Tuning an antibody against a VRR-NUC domain protein

The starting design is an antibody Fv that sits against a helix and neighboring loops of its target, a VRR-NUC domain-containing protein from Actinomycetes, possibly a single domain of it. All structures here are modeled, so read every effect on binding as a prediction, not a measurement.

Target: MTEEQFRRHVRKIAALRGWTLAYHTHNSQRSDAGWPDEVYGHPKTRRTIFAEFKSNTGRLRPEQRDWLRHLAACGFETALWRPKDLDLIVTVLAPNGPRAQLPEHF

Starting design: VH: QVQLVQSGAEVKKPGSSVKVSCKASGYTSDDLVLHWVRQAPGQGLEWIGWILLEISVSEYNEKFKGKATITADESTNTAYMELSSLRSEDTAVYYCARDEGDVAFAYWGQGTLVTVSS VL: DIQMTQSPSTLSASVGDRVTITCRSSQSLLYSNNKNFLEWYQQKPGKAPKLLIYKASNLQSGVPARFSGSGSGTEFTLTISSLQPDDFATYYCFQSLYVPFTFGQGTKVEVK

The predicted pose of the binder on its target:
Amino acid sequence: MTEEQFRRHVRKIAALRGWTLAYHTHNSQRSDAGWPDEVYGHPKTRRTIFAEFKSNTGRLRPEQRDWLRHLAACGFETALWRPKDLDLIVTVLAPNGPRAQLPEHF
Amino acid sequence: QVQLVQSGAEVKKPGSSVKVSCKASGYTSDDLVLHWVRQAPGQGLEWIGWILLEISVSEYNEKFKGKATITADESTNTAYMELSSLRSEDTAVYYCARDEGDVAFAYWGQGTLVTVSS
Amino acid sequence: DIQMTQSPSTLSASVGDRVTITCRSSQSLLYSNNKNFLEWYQQKPGKAPKLLIYKASNLQSGVPARFSGSGSGTEFTLTISSLQPDDFATYYCFQSLYVPFTFGQGTKVEVK
């Protein structure tokens, strides 16, 4: 599964579960380096998730890691999502799902 | 053209199960989502659940958890819905419908009548 | 769960009449991109529902221009400007924002 195909599936699941405002940065020159790929908002539950998408083998750049750490430190739900995480992602996006979290020792 | 073709009508005894199929044909994307909707005789429409076929991710109306099981065979673009422990109140027409994005259903199957009688 | 209530439940009308059907949701269907997550479907006996209007006011391809949708938030209206013989049917509103997605109870438009 390509990173783009994976992102499309997750966005579709998110939309079907009431997560809206999926934003994808397509021009990095107009955004700070490393800004997360997608932002999901759920107004009813008042949750916002900042998500970086990678293939199972894709490398996380230092600036992407810095942005994810910073957003997590500000109290936002943040995630690094890979196709192998799909079951967890489906659980997080459920209406009463747990908070999205970065991997331990991130 | 996109078409949704469902399996034929079923007559079942109480306590048995039934599996209804819905095959999508024509152009379909790799994010194909099918929904199941039922209509009891003389009554309104009721949403059951959806499935994203390629990855077999589904979600149910809580009312139908334990009653309905939605599955897919991505290789044939076919969704299935199995109803267990059938009762007379499960008698209905069951429709599948294609999600066009934002949960609008422009394409519907022809419906499958499931009759549960002793 | 979002309850959808249609009014009236049954409507008697003649060809040429202007018909209005209202739908009220128990929660706002207006979302952050100024979209209202509400659809209107037409259903005739023995047939699958047919999509008429999506996102409150957008006419589906192939649907006659005499159909229109309006409203926002919790109150929505389907209007048939001049009723035709083909329009005698049952009409359902549908909220498409939050699971479980829910239909109104239906409005039967029948000949007077």

Antibody residues are marked HC (heavy chain) or LC (light chain) and numbered sequentially along each chain. Unmarked residues belong to the target.

The heavy chain covers the helix. HC Val33, Trp50, Leu52, Ile55 and Val57 lie over a largely nonpolar patch formed by His9, Lys12, Ile13, Leu16, Leu86 and Val90. Around it, salt bridges join HC Asp30 to Arg8, HC Asp99 to Lys12 and HC Glu59 to Arg17. LC Tyr31 meets Thr20 and Pro43, while LC Tyr98 rests against Gly18, His42 and Lys44.

In the first trial, is HC Asp30Tyr with LC Phe101Trp expected to keep, gain or lose binding? It is likely to lose binding. In CDR-H1, aspartate pairs with Arg8 and hydrogen-bonds to Gln5, whereas the neutral tyrosine only grazes Arg8. The larger ring in CDR-L3 makes fuller contact with Leu16, but that apparently cannot repay the lost polar bonds.

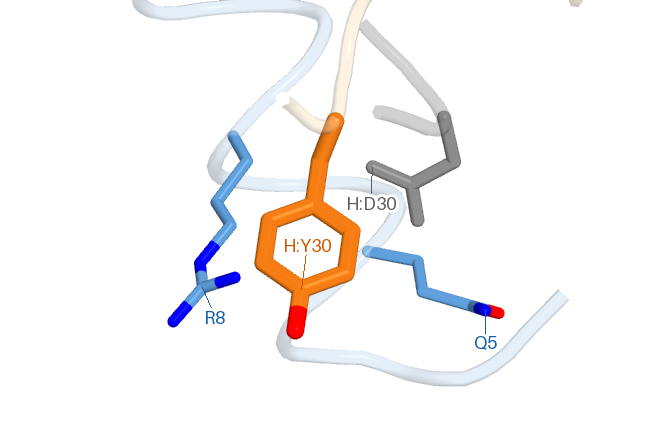
HC Asp30Tyr beside Gln5 and Arg8, with the old side chain gray, the new one orange and target residues blue. In every panel, a dashed line is a polar contact in that particular model; the description keeps to bonds found in a majority of the models.

Which direction does predicted binding move with HC Asp30Ala and HC Leu52Phe? Sharply downward, with no reliable bound arrangement. Alanine cannot form the bonds to Gln5 and Arg8, and a rigid ring may crowd the place where the CDR-H2 leucine fits against His9 and Ile13. Either could be responsible.

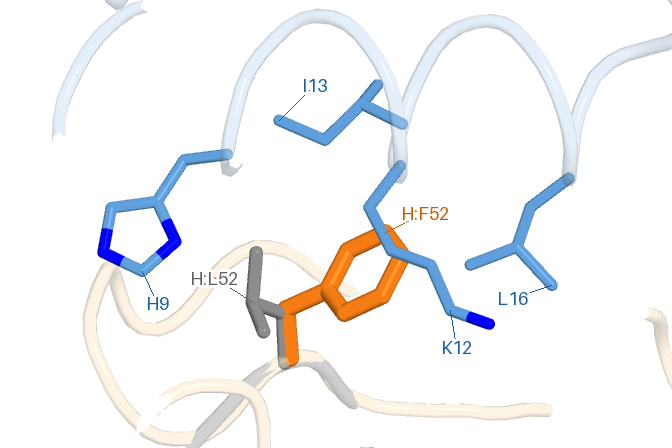
HC Leu52Phe overlaid on the earlier pose, near His9, Lys12, Ile13 and Leu16.

Would HC Asp31Thr with HC Val103Ile be predicted to bind better or worse than the best design so far? Better, and both mutations carry forward. Aspartate scarcely reaches His9, but threonine hydrogen-bonds to it and leans on Lys12. In CDR-H3, isoleucine's extra carbon turns a glancing contact with Leu16 into real packing. HC Asp99 and Gly101 also add contacts with Lys12, and LC Phe101 with Leu16, suggesting a closer fit along the helix.

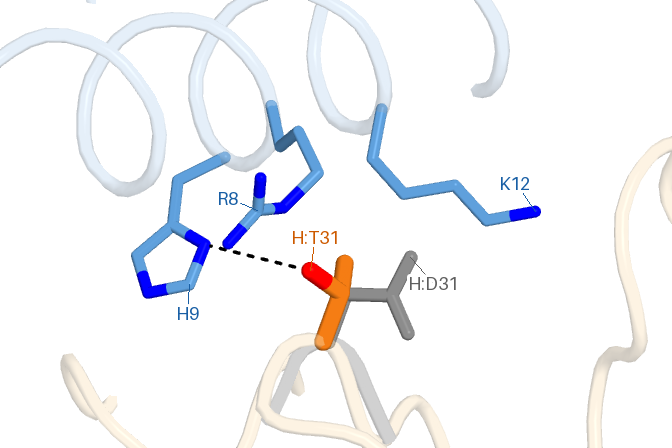
HC Asp31Thr beside Arg8, His9 and Lys12.

Should we expect HC Leu52Pro with LC Tyr31Trp to keep, gain or lose binding? It is likely to lose a great deal, and the model cannot place it with confidence. Proline shortens the side chain facing His9 and Ile13 and constrains the loop. Tryptophan in CDR-L1 lacks the hydroxyl that tyrosine offers to the backbone of Thr20 and Leu21. Their effects cannot be separated.

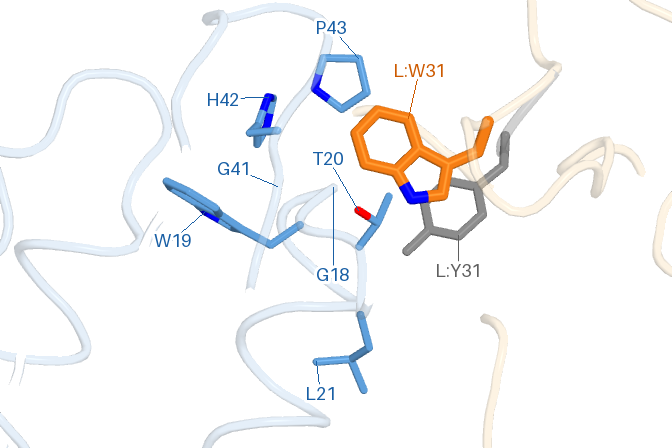
LC Tyr31Trp overlaid on the earlier pose, near Gly18, Thr20, Leu21 and Pro43.

Where does predicted binding go with HC Asp30Gln and HC Ile103Tyr? Steeply downward, leaving the docking uncertain. Glutamine lacks the charge that pairs with Arg8, and tyrosine may be too bulky for the space isoleucine fills beside Leu16.

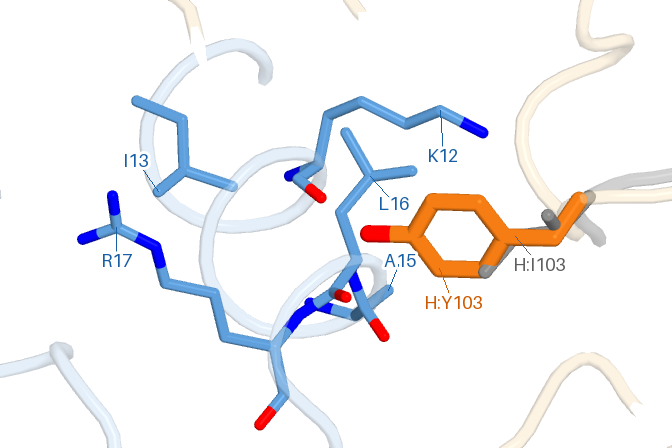
HC Ile103Tyr overlaid on the earlier pose, near Lys12, Ala15 and Leu16.

Is HC Leu52Tyr with LC Gln27Thr modeled to bind better or worse than the best design so far? Much worse. The tyrosine keeps leucine's contacts, adds Lys12 and hydrogen-bonds to His9. However, HC Thr31 loses its hydrogen bond to His9 and its packing on Lys12, and HC Trp50 leaves Ile13, so the ring may be displacing its neighbors. The CDR-L1 mutation gives up only a faint contact with Lys44.

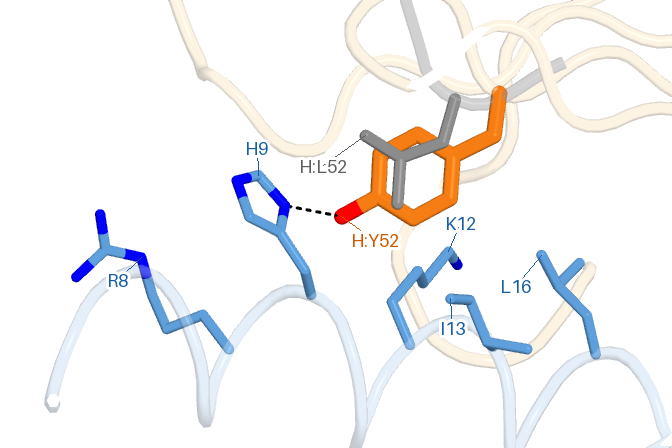
HC Leu52Tyr beside His9, Lys12, Ile13 and Leu16.

Is LC Ser96Val with LC Val99Ala expected to keep, gain or lose binding? It is likely to gain, and both mutations are kept. Neither new CDR-L3 side chain touches the target steadily, and the old LC Val99 only brushes Leu16. Direct contacts therefore do not explain the gain. The loop may settle differently, since LC Tyr98 acquires a hydrogen bond to the Lys44 backbone.

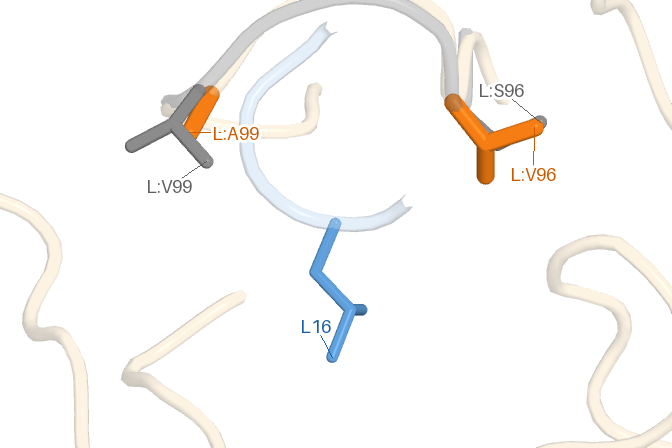
LC Val99Ala and LC Ser96Val, shown with Leu16.

Which way do HC Trp50Tyr and HC Glu59Ile move predicted binding? Far downward, and no convincing complex emerges. Tyrosine offers less surface than the tryptophan covering Ile13 and Leu16, and isoleucine cannot form glutamate's salt bridge with Arg17. The pair probably weakens both the nonpolar center and its charged rim.

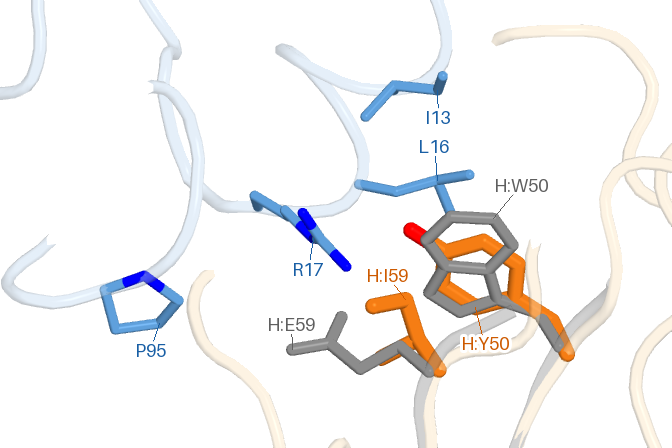
HC Glu59Ile and HC Trp50Tyr overlaid on the earlier pose, near Ile13, Leu16 and Arg17.

Would HC Thr31Asp with HC Val57Trp be predicted to bind better or worse than the best design so far? Far worse, with no dependable placement. The first mutation removes the threonine that engages His9 and Lys12. The second puts a large ring where valine nestles against Ile13 and Val90. Since the starting design docks with HC Asp31, crowding by tryptophan is the likelier cause.

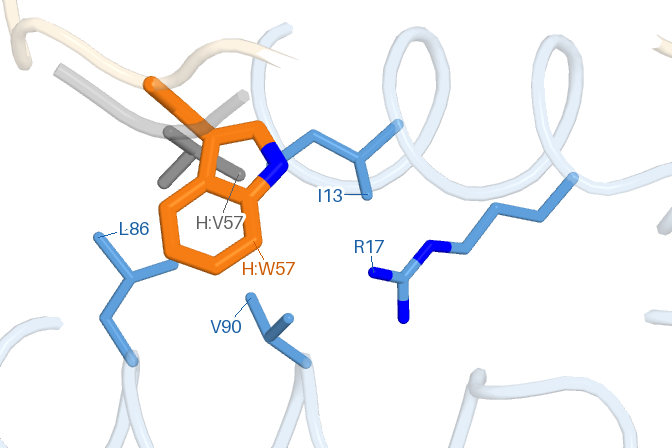
HC Val57Trp beside Ile13, Arg17, Leu86 and Val90.

Should HC Leu53Ile with LC Phe37Leu keep, gain or lose binding in the model? It is likely to keep it, so the best design so far stands. HC position 53 makes no steady contact with either side chain. In CDR-L1, leucine hardly reaches Thr20, where phenylalanine rests. HC Glu54 also lets go of His9, and LC Tyr98 loses its backbone hydrogen bond, suggesting that these contacts are dispensable.

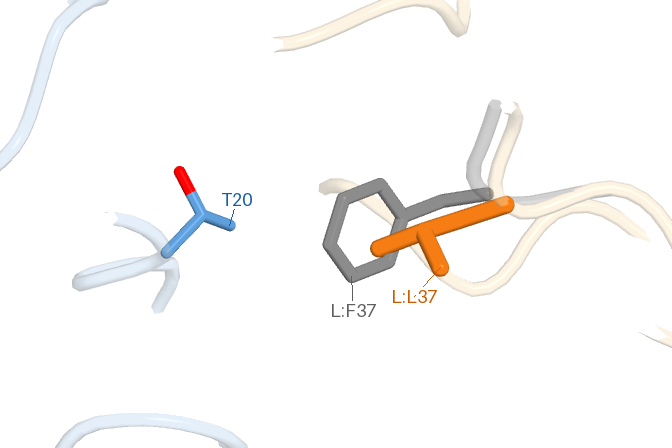
LC Phe37Leu beside Thr20.

Which direction does predicted binding move with HC Asp99Ser and LC Tyr31Val? It stays about flat, and neither is adopted. Serine gives up the salt bridge with Lys12, but HC Asp30 switches to that lysine from Arg8 and Gln5, which may compensate. Valine still touches Thr20, though not Leu21, so an aromatic ring does not seem essential there.

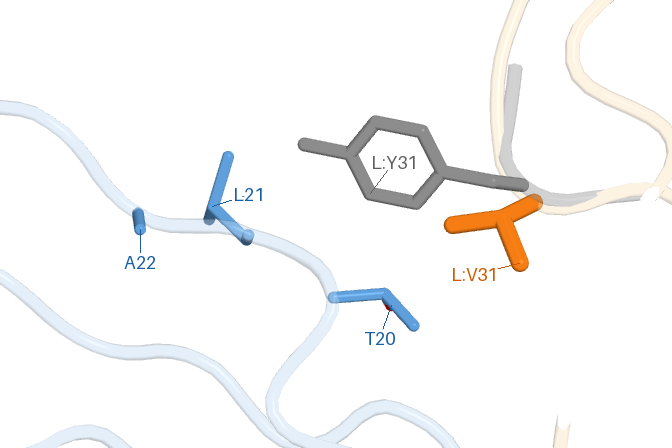
LC Tyr31Val beside Thr20, Leu21 and Ala22.

Is HC Val33Asp with LC Tyr31His expected to bind better or worse than the best design so far? Much worse, and its position on the target is unresolved. Aspartate puts a charge where the CDR-H1 valine lies against Lys12 and Leu16, and shielding that charge from water is probably costly. Histidine, smaller and more polar than the tyrosine on Thr20 and Leu21, may contribute too.

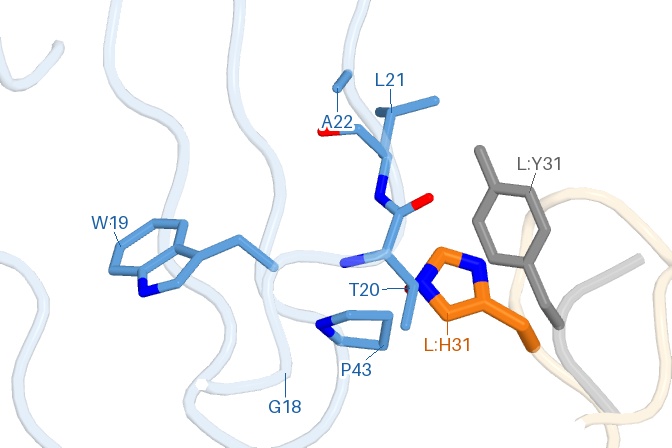
LC Tyr31His overlaid on the earlier pose, near Thr20, Leu21 and Pro43.

Is LC Tyr31Arg with LC Phe101Gly predicted to keep, gain or lose binding? It is likely to lose binding. Arginine stays on Thr20 and hydrogen-bonds to its backbone, but glycine removes the ring touching Leu16. HC Ile103 also slips off Leu16, so poorer coverage of that leucine is a plausible reason.

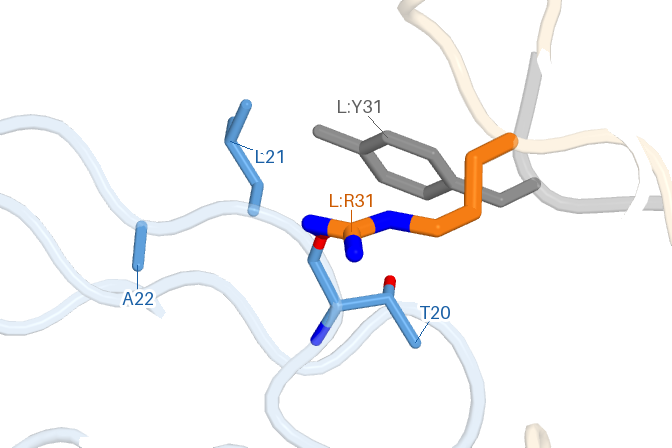
LC Tyr31Arg beside Thr20, Leu21 and Ala22.

Where do HC Thr31Ser and HC Gly101Leu take predicted binding? Nowhere much, and they are left behind. Serine retains the hydrogen bond to His9 but loses threonine's packing. Leucine finds no steady partner, and the CDR-H3 backbone bond to Lys12 disappears. HC Leu52 now touches Lys12, perhaps offsetting these losses.

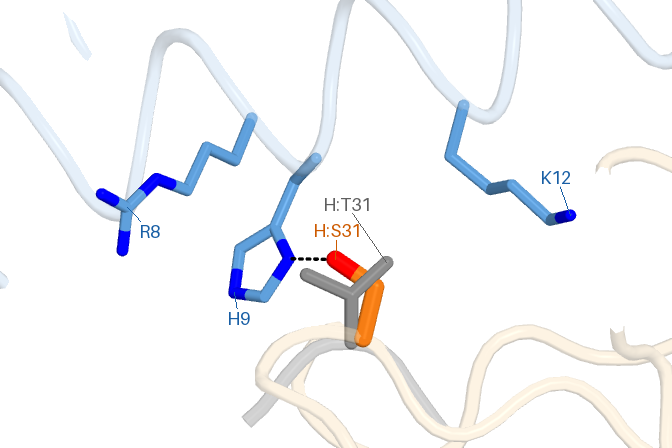
HC Thr31Ser beside Arg8, His9 and Lys12.

Would LC Phe37Arg with LC Ala99Glu be predicted to bind better or worse than the best design so far? Better, and both carry forward. Arginine trades packing on Thr20 for a hydrogen bond to the backbone of Ala15, near the helix end, where carbonyl oxygens often welcome a positive donor. Where alanine has no steady contact, glutamate reaches Arg17 and forms a salt bridge. Arg17 is now held by both LC Glu99 and HC Glu59. Either mutation, or both, could supply the gain.

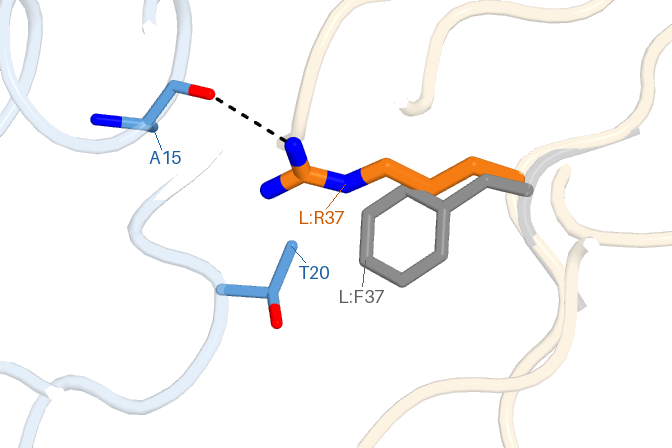
LC Phe37Arg beside Ala15 and Thr20.

Do we expect LC Leu97Ile with LC Tyr98Phe to keep, gain or lose binding? It is likely to keep it, and the best design so far is unchanged. Isoleucine, like leucine, only skims Gly18 and Thr20. Phenylalanine preserves the contacts with Gly18, His42 and Lys44 and adds Pro43, suggesting that the ring matters more than the hydroxyl.

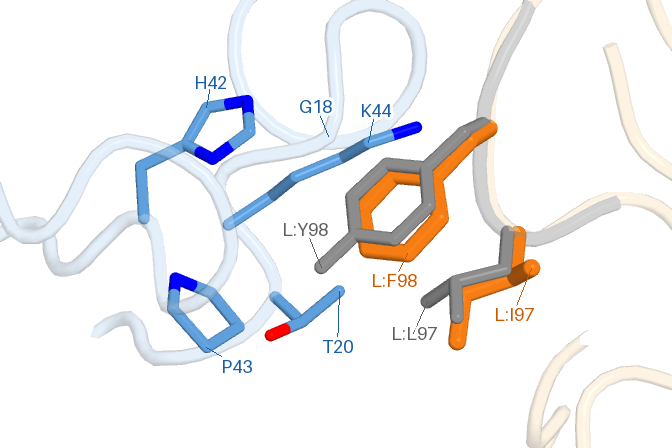
LC Tyr98Phe and LC Leu97Ile beside Gly18, Thr20, His42, Pro43 and Lys44.

Which direction does predicted binding move with HC Thr31Leu and HC Val33Glu? Strongly downward. Leucine still touches His9 and Lys12 but cannot hydrogen-bond through its side chain. Glutamate keeps valine's contacts and adds a salt bridge with Lys12, yet HC Trp50 and Val57 come off Ile13, and HC Leu52 off His9. Both acids tried at HC position 33 appear in much poorer variants, which suggests that a charge there disturbs the nonpolar patch.

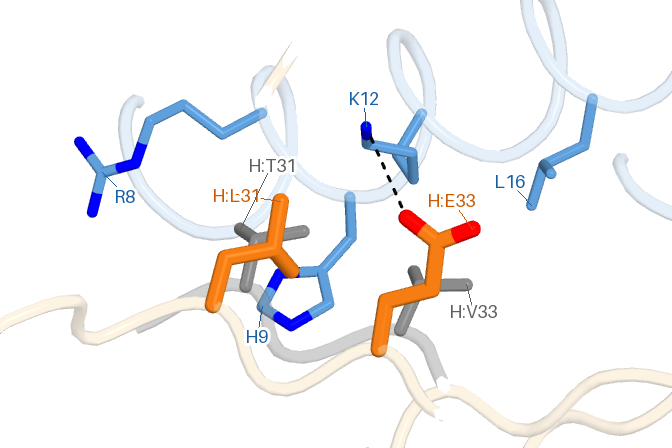
HC Thr31Leu and HC Val33Glu beside Arg8, His9, Lys12 and Leu16.

Is HC Asp30Ser with HC Ile55Trp modeled to bind better or worse than the best design so far? About the same, so neither is kept. Serine forfeits the bonds to Gln5 and Arg8. Tryptophan extends isoleucine's contacts with His9 and Leu86 to Met1, Phe6, Val10 and Ile13. The wider packing may balance the lost bonds, though neither mutation is tested alone.

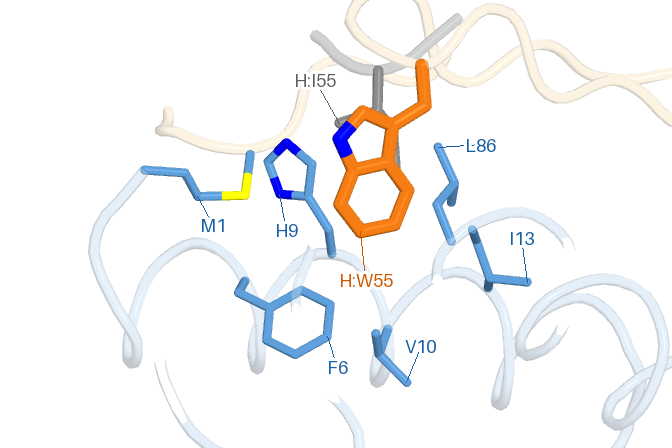
HC Ile55Trp among Met1, Phe6, His9, Val10, Ile13 and Leu86.

The best design overall carries HC Asp31Thr and Val103Ile together with LC Phe37Arg, Ser96Val and Val99Glu, the last reached by way of alanine. It is predicted to bind far better than the starting design, and its interface is modeled with confidence.

Final design: VH: QVQLVQSGAEVKKPGSSVKVSCKASGYTSDTLVLHWVRQAPGQGLEWIGWILLEISVSEYNEKFKGKATITADESTNTAYMELSSLRSEDTAVYYCARDEGDIAFAYWGQGTLVTVSS VL: DIQMTQSPSTLSASVGDRVTITCRSSQSLLYSNNKNRLEWYQQKPGKAPKLLIYKASNLQSGVPARFSGSGSGTEFTLTISSLQPDDFATYYCFQVLYEPFTFGQGTKVEVK

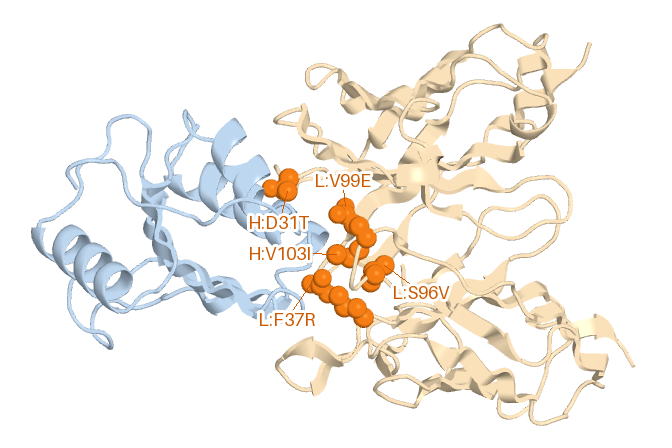
The final complex, with the target pale blue, the antibody pale orange and side chains that differ from the start as orange spheres.

For this target, the predictions favor close nonpolar packing over His9, Ile13 and Leu16, supplied by HC Val33, Trp50, Leu52, Val57 and Ile103 and by LC Phe101. Around that center they favor acids facing basic residues: HC Asp30 for Arg8, HC Asp99 for Lys12, and HC Glu59 and LC Glu99 for Arg17. They also favor a small hydroxyl side chain at HC 31 for His9, arginine at LC 37 for the Ala15 backbone, and an aromatic ring at LC 98. HC 55 seems to have room for a larger nonpolar group.

The predictions argue against acids at HC 33, proline at HC 52, large rings at HC 52, 57 or 103, and leaving Leu16 uncovered. Because every trial pairs two mutations, these preferences are inferences. They suggest that a new contact helps most when it leaves the neighboring packing intact.